The starting design is a 75-residue minibinder that lays three helices and a long loop across its target, a TetR family transcriptional regulator from Streptococcus sobrinus.

Starting binder: DDDTEGLTPEELRAKEAKERKKYAPDVPDDAGTEEALYNDDDLLGLTAEEYPKSEAGKYFFNFLILLYFYFFLFS

Target: MTLDIRQEIEEALFDLLAVRKSLKTISIAELSEHAQVSRRTFYRYYTSKERVLTAYIDRLLDNYFRQIQTIELTDFENIICFFMDYWTKEAERMKVLQEAELLGLVPNRFYKSLTKFRDIIVNTPWHPDNQDSKQLIYDSRYLVGGLYSILDEWLRCDYPEMDVEEITRLALKASRRMR

Co-folded model of the target and the binder:
Amino acid sequence: MTLDIRQEIEEALFDLLAVRKSLKTISIAELSEHAQVSRRTFYRYYTSKERVLTAYIDRLLDNYFRQIQTIELTDFENIICFFMDYWTKEAERMKVLQEAELLGLVPNRFYKSLTKFRDIIVNTPWHPDNQDSKQLIYDSRYLVGGLYSILDEWLRCDYPEMDVEEITRLALKASRRMR
Amino acid sequence: DDDTEGLTPEELRAKEAKERKKYAPDVPDDAGTEEALYNDDDLLGLTAEEYPKSEAGKYFFNFLILLYFYFFLFS
Repeated sequence: MTLDIRQEIEEALFDLLAVRKSLKTISIAELSEHAQVSRRTFYRYYTSKERVLTAYIDRLLDNYFRQIQTIELTDFENIICFFMDYWTKEAERMKVLQEAELLGLVPNRFYKSLTKFRDIIVNTPWHPDNQDSKQLIYDSRYLVGGLYSILDEWLRCDYPEMDVEEITRLALKASRRMR
Repeated sequence: DDDTEGLTPEELRAKEAKERKKYAPDVPDDAGTEEALYNDDDLLGLTAEEYPKSEAGKYFFNFLILLYFYFFLFS
């Protein structure tokens, strides 16, 4: 069994963030102490405490994009159900981010991925008759923004009392009403 | 307690910027700011040129194709 220093540092960050509710006030010294690593060891893996957080979020998003490849192409609501299932499994940590006013970083990292592909998207004929390729960009931002807002509301007001089935039902209903 | 107790966030950032140069001198000077947190363009440690060519970028692009077909087929 191999010790995973990155996971220990990540876990320490979330432990401290849950108490402090602010990233700015957490020192690398105390983060390293909590993770039971030296500061030199910390800097071998991360340039800053902020990089610990962005690395975590990037990994979650990458895993999300890999896993959604496996859903059946049956209807649009499968995307919403998969989103809710995936992100509610991370609800404890998402709540920590929400209380620290950092939950917005999650969609921010998605938007950065989208931006990296903007030129490719704009120059790709997504429609059979080569219509406006920018539509995908705006549709994606609308969907992600809406789902993030629903997650944020649930974490702030109804977690953990409202279970996954109920919040998913509300998200699906909201989606139907907007179409 | 430790030498970070009582520091403002700005003082802590300045102290840690100096510490970072000691342990990781090749890192850009603006690392570890909250502004850098939201403006960091490196995804999974990959630059803007590297990410679209990577396996991770491929999965992201396939997700966009999936969204396109869901929007097209079911809307």

The binder's first helix meets target Ser27, Arg39 and Tyr43, and its second rests on target Leu105. The acidic loop that follows pairs with target Arg51 and Lys112, while the aromatic third helix covers a hydrophobic surface including target Phe65, Phe110, Phe117 and Trp126. All structures and outcomes here are computed predictions, untested by experiment.

Each variant makes one replacement in the incumbent, the best binder design so far.

## Position 63

Does a hydroxyl help in the third helix, as in p.Phe63Tyr? The variant ranks about level with the incumbent and is set aside. Both rings nestle against target Tyr64, Phe65, Ile68 and Phe110, so the hydroxyl seems merely tolerated.

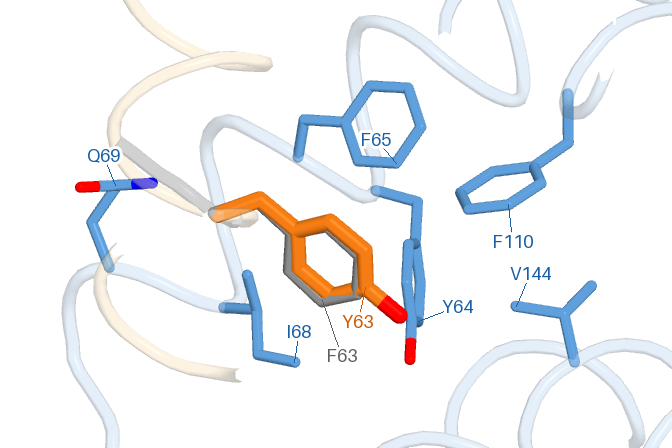
The p.Phe63Tyr replacement, old side chain gray and new orange, with target residues including Tyr64, Phe65, Ile68 and Phe110 in blue. These views use one predicted model apiece and draw its polar contacts as dashes; a bond that most other predictions lack is treated as absent in the text.

## Position 40

What follows when p.Asp40Thr removes a charge from the acidic loop? The ranking hardly moves, and aspartate stays. Threonine loses the salt bridge to target Arg51 but keeps the backbone hydrogen bond to target Arg109, suggesting that this bridge is dispensable.

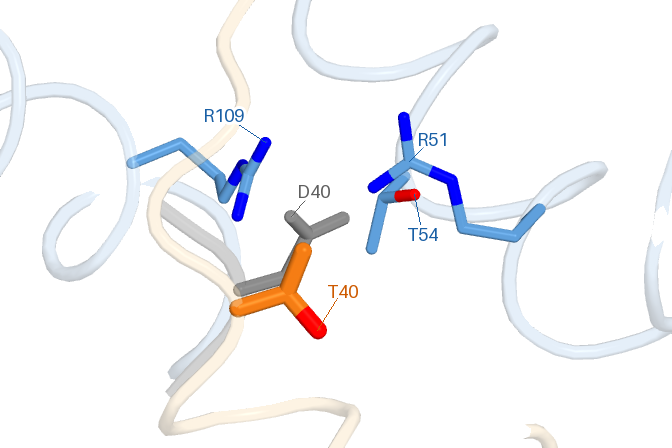
The p.Asp40Thr replacement beside target Arg51, Thr54 and Arg109.

## Position 34

Does p.Glu34Asp, a shorter acid in the second helix, make a difference? Predicted binding is much the same, so the incumbent stands. Despite having one less methylene, aspartate still forms the salt bridge with target Lys24.

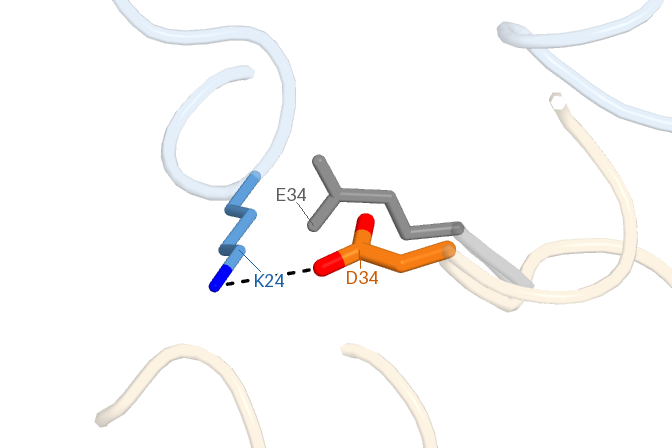
The p.Glu34Asp replacement with target Lys24.

## Position 39

How does a longer amide in that helix, p.Asn39Gln, fare? It ranks about the same and is not kept. Asparagine only grazes target Lys112, and glutamine makes no more of the contact.

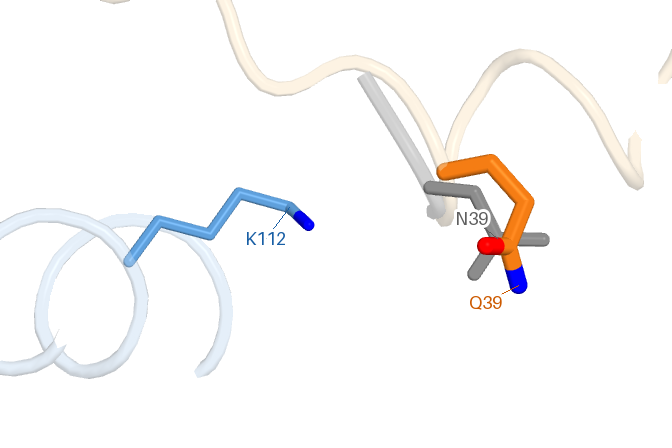
Target Lys112 beside p.Asn39Gln.

## Position 12

What does the more flexible chain of p.Leu12Met do in the first helix? It leaves the ranking essentially unchanged, and leucine remains. Methionine preserves the contact with target Ser27 and also reaches target Ile26, apparently too small an addition to matter.

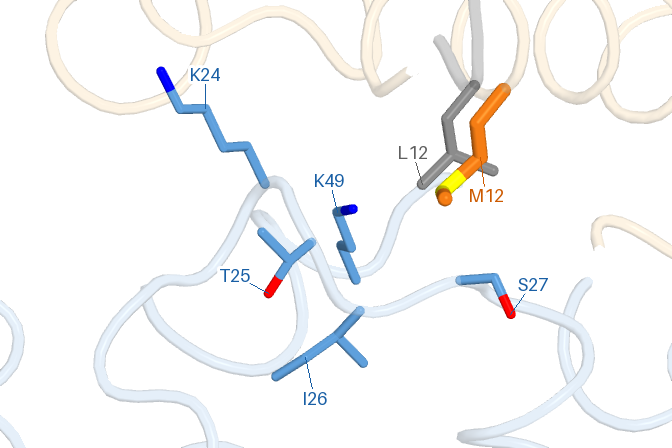
The p.Leu12Met replacement near target Ile26 and Ser27.

## Position 19

Does shortening a first-helix acid with p.Glu19Asp matter? The variant is predicted to bind about as well as the incumbent, which stays. Aspartate gives up packing against target Arg39 and Tyr43, along with the hydrogen bond to that tyrosine. The surviving salt bridge to Arg39 may be enough.

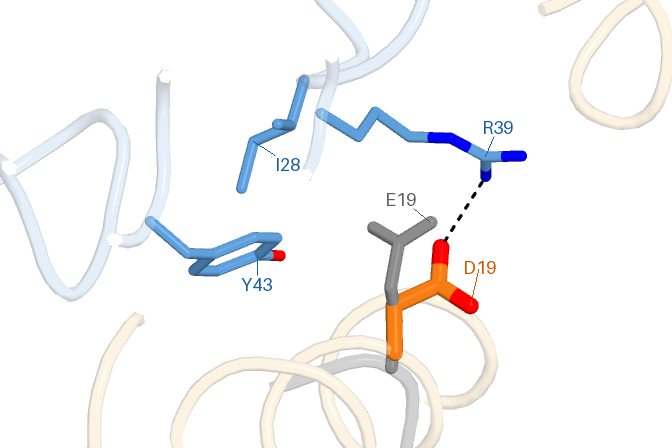
The p.Glu19Asp replacement with target Ile28, Arg39 and Tyr43.

## Position 70

What happens when p.Tyr70Val removes a ring late in the third helix? The ranking holds steady, and tyrosine is retained. Valine loses target Leu73 and Asp75 but still touches target Phe76 and Ile79, which a small hydrophobic group seems to cover adequately.

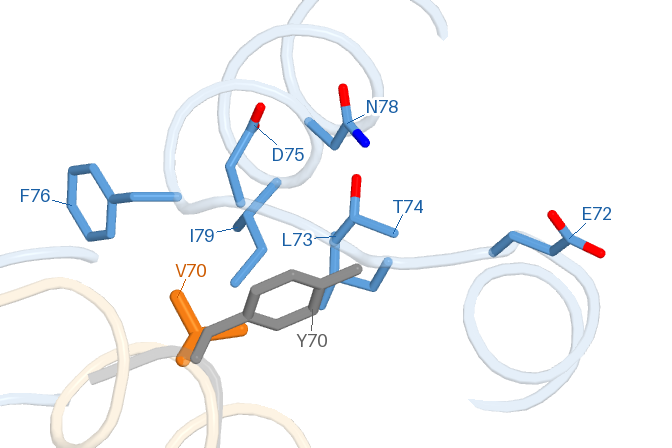
The p.Tyr70Val replacement among target Leu73, Asp75, Phe76 and Ile79.

## Position 61

How does an aliphatic chain, p.Phe61Leu, compare earlier in that helix? Predicted binding is similar, and the incumbent remains. Phenylalanine spans target Phe117, Ile120 and Trp126, whereas leucine reaches only Phe117. Binder Ile65 and Tyr68 still cover the tryptophan, perhaps cushioning the loss.

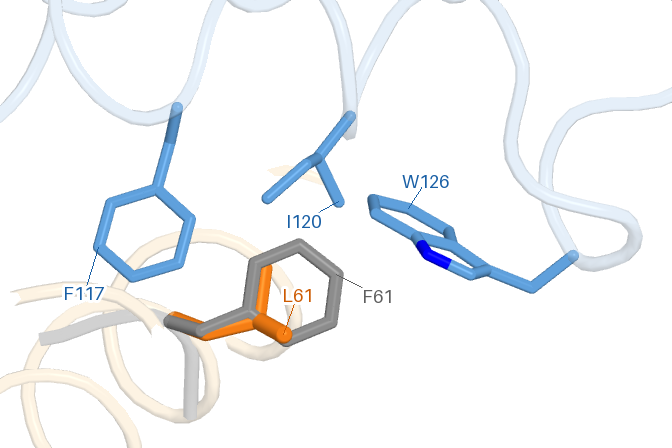
Target Phe117, Ile120 and Trp126 around p.Phe61Leu.

## Position 71

What does p.Phe71Tyr change near the third helix's end? Very little in rank, so it is not adopted. Either ring lies against target Phe76, Asp139 and Leu143, and the hydroxyl gains no hydrogen bond to the target despite the nearby acid.

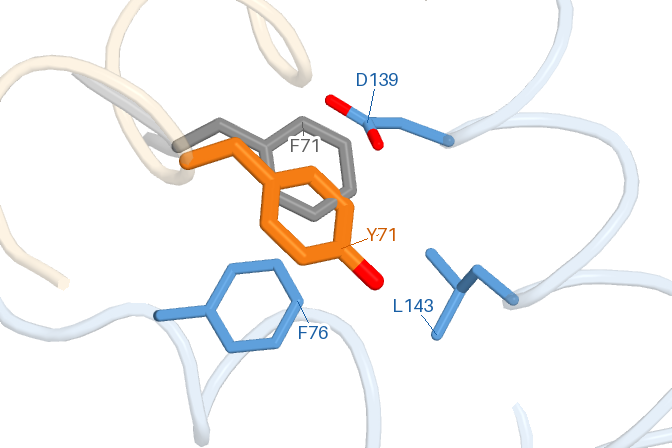
The p.Phe71Tyr replacement with target Phe76, Asp139 and Leu143.

## Position 9

How does the first helix take the bulky p.Pro9Trp? The variant ranks alongside the incumbent, and proline stays. Tryptophan, like proline, touches only target Lys24. Elsewhere, binder Arg20 loses its hydrogen bond to the backbone of target Thr47, without evident cost.

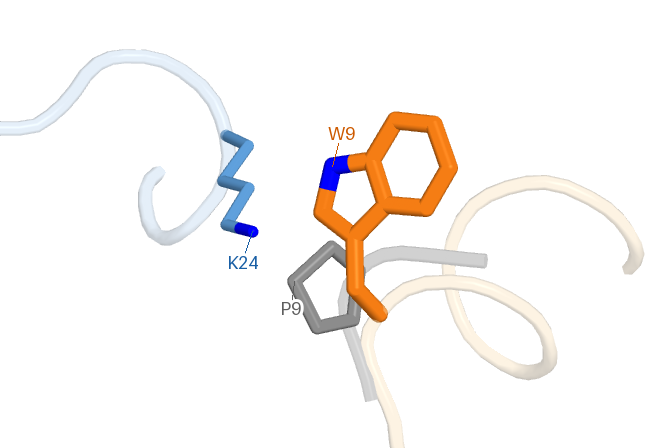
The p.Pro9Trp replacement next to target Lys24.

## Position 59

What comes of enlarging a third-helix ring with p.Tyr59Trp? Predicted binding scarcely shifts, leaving the incumbent in place. Tryptophan stays against target Arg66 and Gln69 but loses target Phe65 and the backbone hydrogen bond with Gln69. The extra bulk finds no new partner.

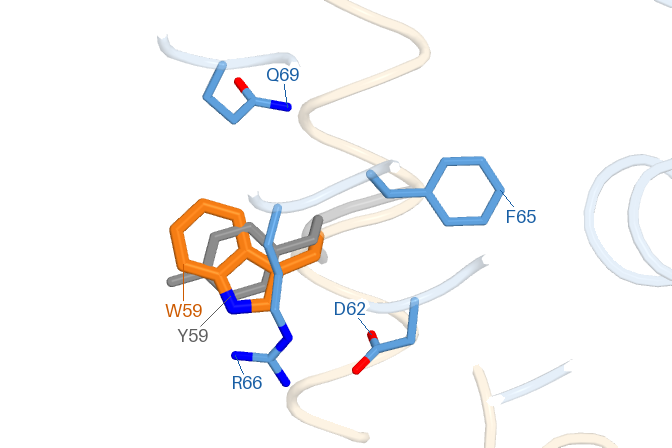
The p.Tyr59Trp replacement beside target Phe65, Arg66 and Gln69.

## Position 70 again

Does a smaller, polar ring, p.Tyr70His, behave differently from valine? It too ranks level with the incumbent and is passed over. Histidine likewise keeps target Phe76 and Ile79 while losing target Leu73 and Asp75, so this position appears to accept quite varied chemistry.

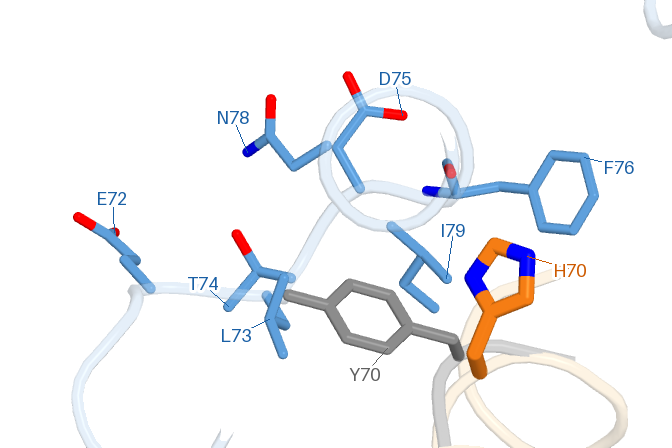
The p.Tyr70His replacement among target Leu73, Asp75, Phe76 and Ile79.

## Position 38

What comes of enlarging a second-helix ring with p.Tyr38Trp? This variant is predicted to bind better and becomes the incumbent. Tryptophan retains tyrosine's contacts with target Leu105 and Asn108 and the backbone hydrogen bond to target Lys112, and adds target Gly104. Glycine has no side chain, so it plausibly leaves a shallow patch of helix that the broad indole can cover.

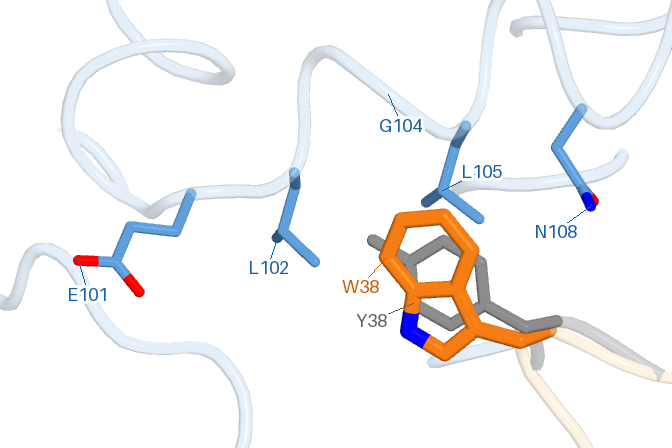
The p.Tyr38Trp replacement with target Gly104, Leu105 and Asn108.

## Position 37

How does a positive charge next door, p.Leu37Arg, fare? It ranks worse, so the Trp38 incumbent keeps its leucine. Leucine touches target Glu50 and Leu105, while arginine forms a salt bridge with Glu50 and meets target Ser48 but leaves Leu105.

Binder Trp38 also trades target Gly104 and Asn108 for Leu23, Glu50 and Thr54, and binder Glu16 loses its salt bridge to target Lys49. The new charge pair probably cannot repay the disturbed packing.

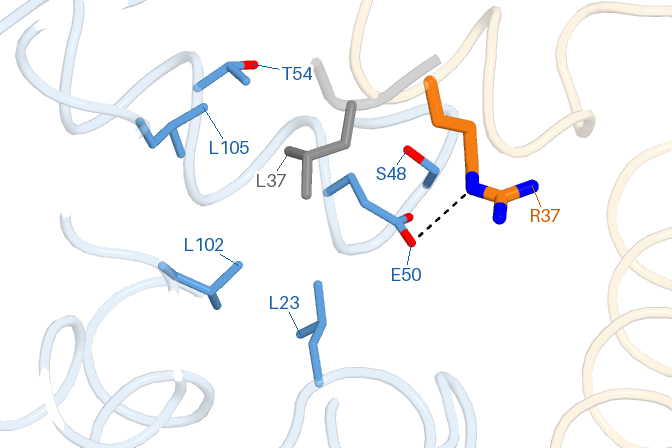
The p.Leu37Arg replacement near target Ser48, Glu50 and Leu105.

## Position 27

What happens when p.Val27Ala trims a side chain in the loop after the first helix? The variant ranks better and takes over as incumbent, carrying Trp38 with it. Alanine touches target Thr47 just as valine does. Nearby, binder Ala24 now meets target Tyr43, while the distant binder Leu64 loses target Leu114. A smaller residue may let the loop settle closer, though the contacts do not establish this.

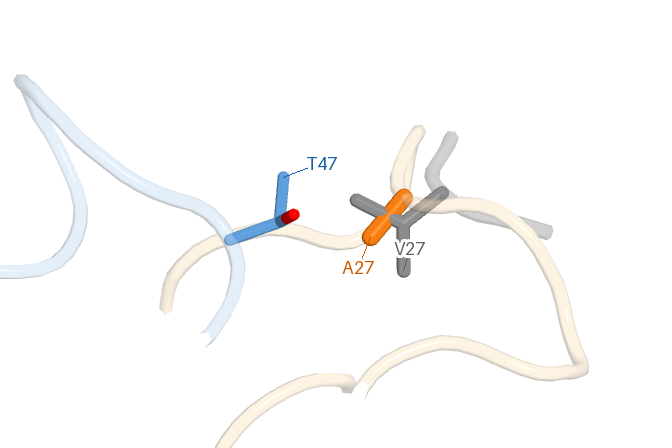
Target Thr47 beside p.Val27Ala.

## Position 20

What does exchanging one positive residue for another, p.Arg20Lys, do in the first helix? The variant is predicted to bind far worse, and arginine stays. Arginine lies against target Tyr43 and hydrogen-bonds to the backbone of target Thr47, whereas lysine finds no lasting partner. Binder Thr4 and Pro9 also let go of target Ser27 and Lys24, respectively.

Lysine lacks the flat guanidinium group that can both pack and donate hydrogen bonds, and its absence may loosen this end of the binder. Since p.Pro9Trp loses the Thr47 bond without penalty, that bond alone is unlikely to explain the drop.

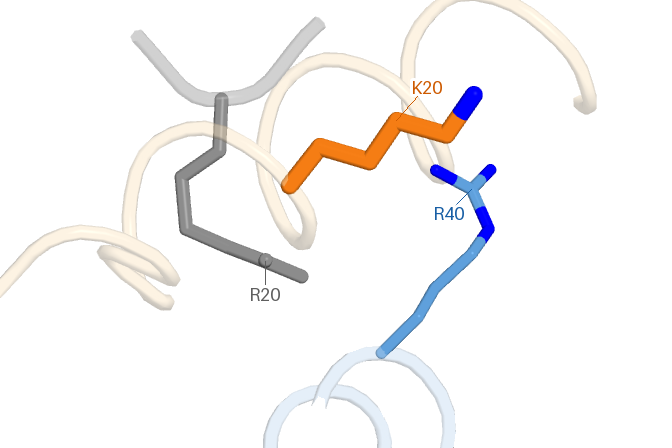
The p.Arg20Lys replacement with target Arg40, the old binder superimposed on the new pose.

## What the predictions favor

The best design overall combines p.Tyr38Trp and p.Val27Ala and ranks far better than the start.

Final binder: DDDTEGLTPEELRAKEAKERKKYAPDAPDDAGTEEALWNDDDLLGLTAEEYPKSEAGKYFFNFLILLYFYFFLFS

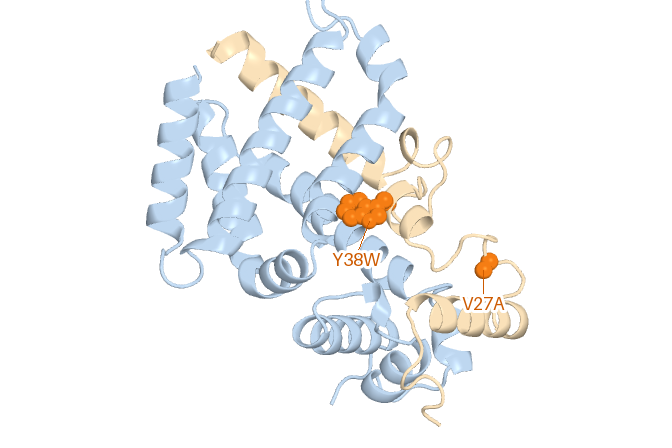
The final complex, target pale blue and binder pale orange, with side chains that differ from the start as orange spheres.

Around target Tyr43 and Thr47, the predictions favor arginine at binder position 20 and a small residue at 27. Around target Gly104 and Leu105, they favor leucine at 37 beside a broad tryptophan at 38.

The modelled interface also rests on the binder's acidic loop and on hydrophobic third-helix residues such as Phe60, Phe63 and Tyr68, although positions 60 and 68 are never varied. Positions 59, 61, 63, 70 and 71 tolerate the individual replacements tried, without gain, as do the acids at 19, 34 and 40.

The predictions argue against giving up hydrophobic packing at 37 for a salt bridge and, most strongly, against treating lysine as equivalent to arginine at 20.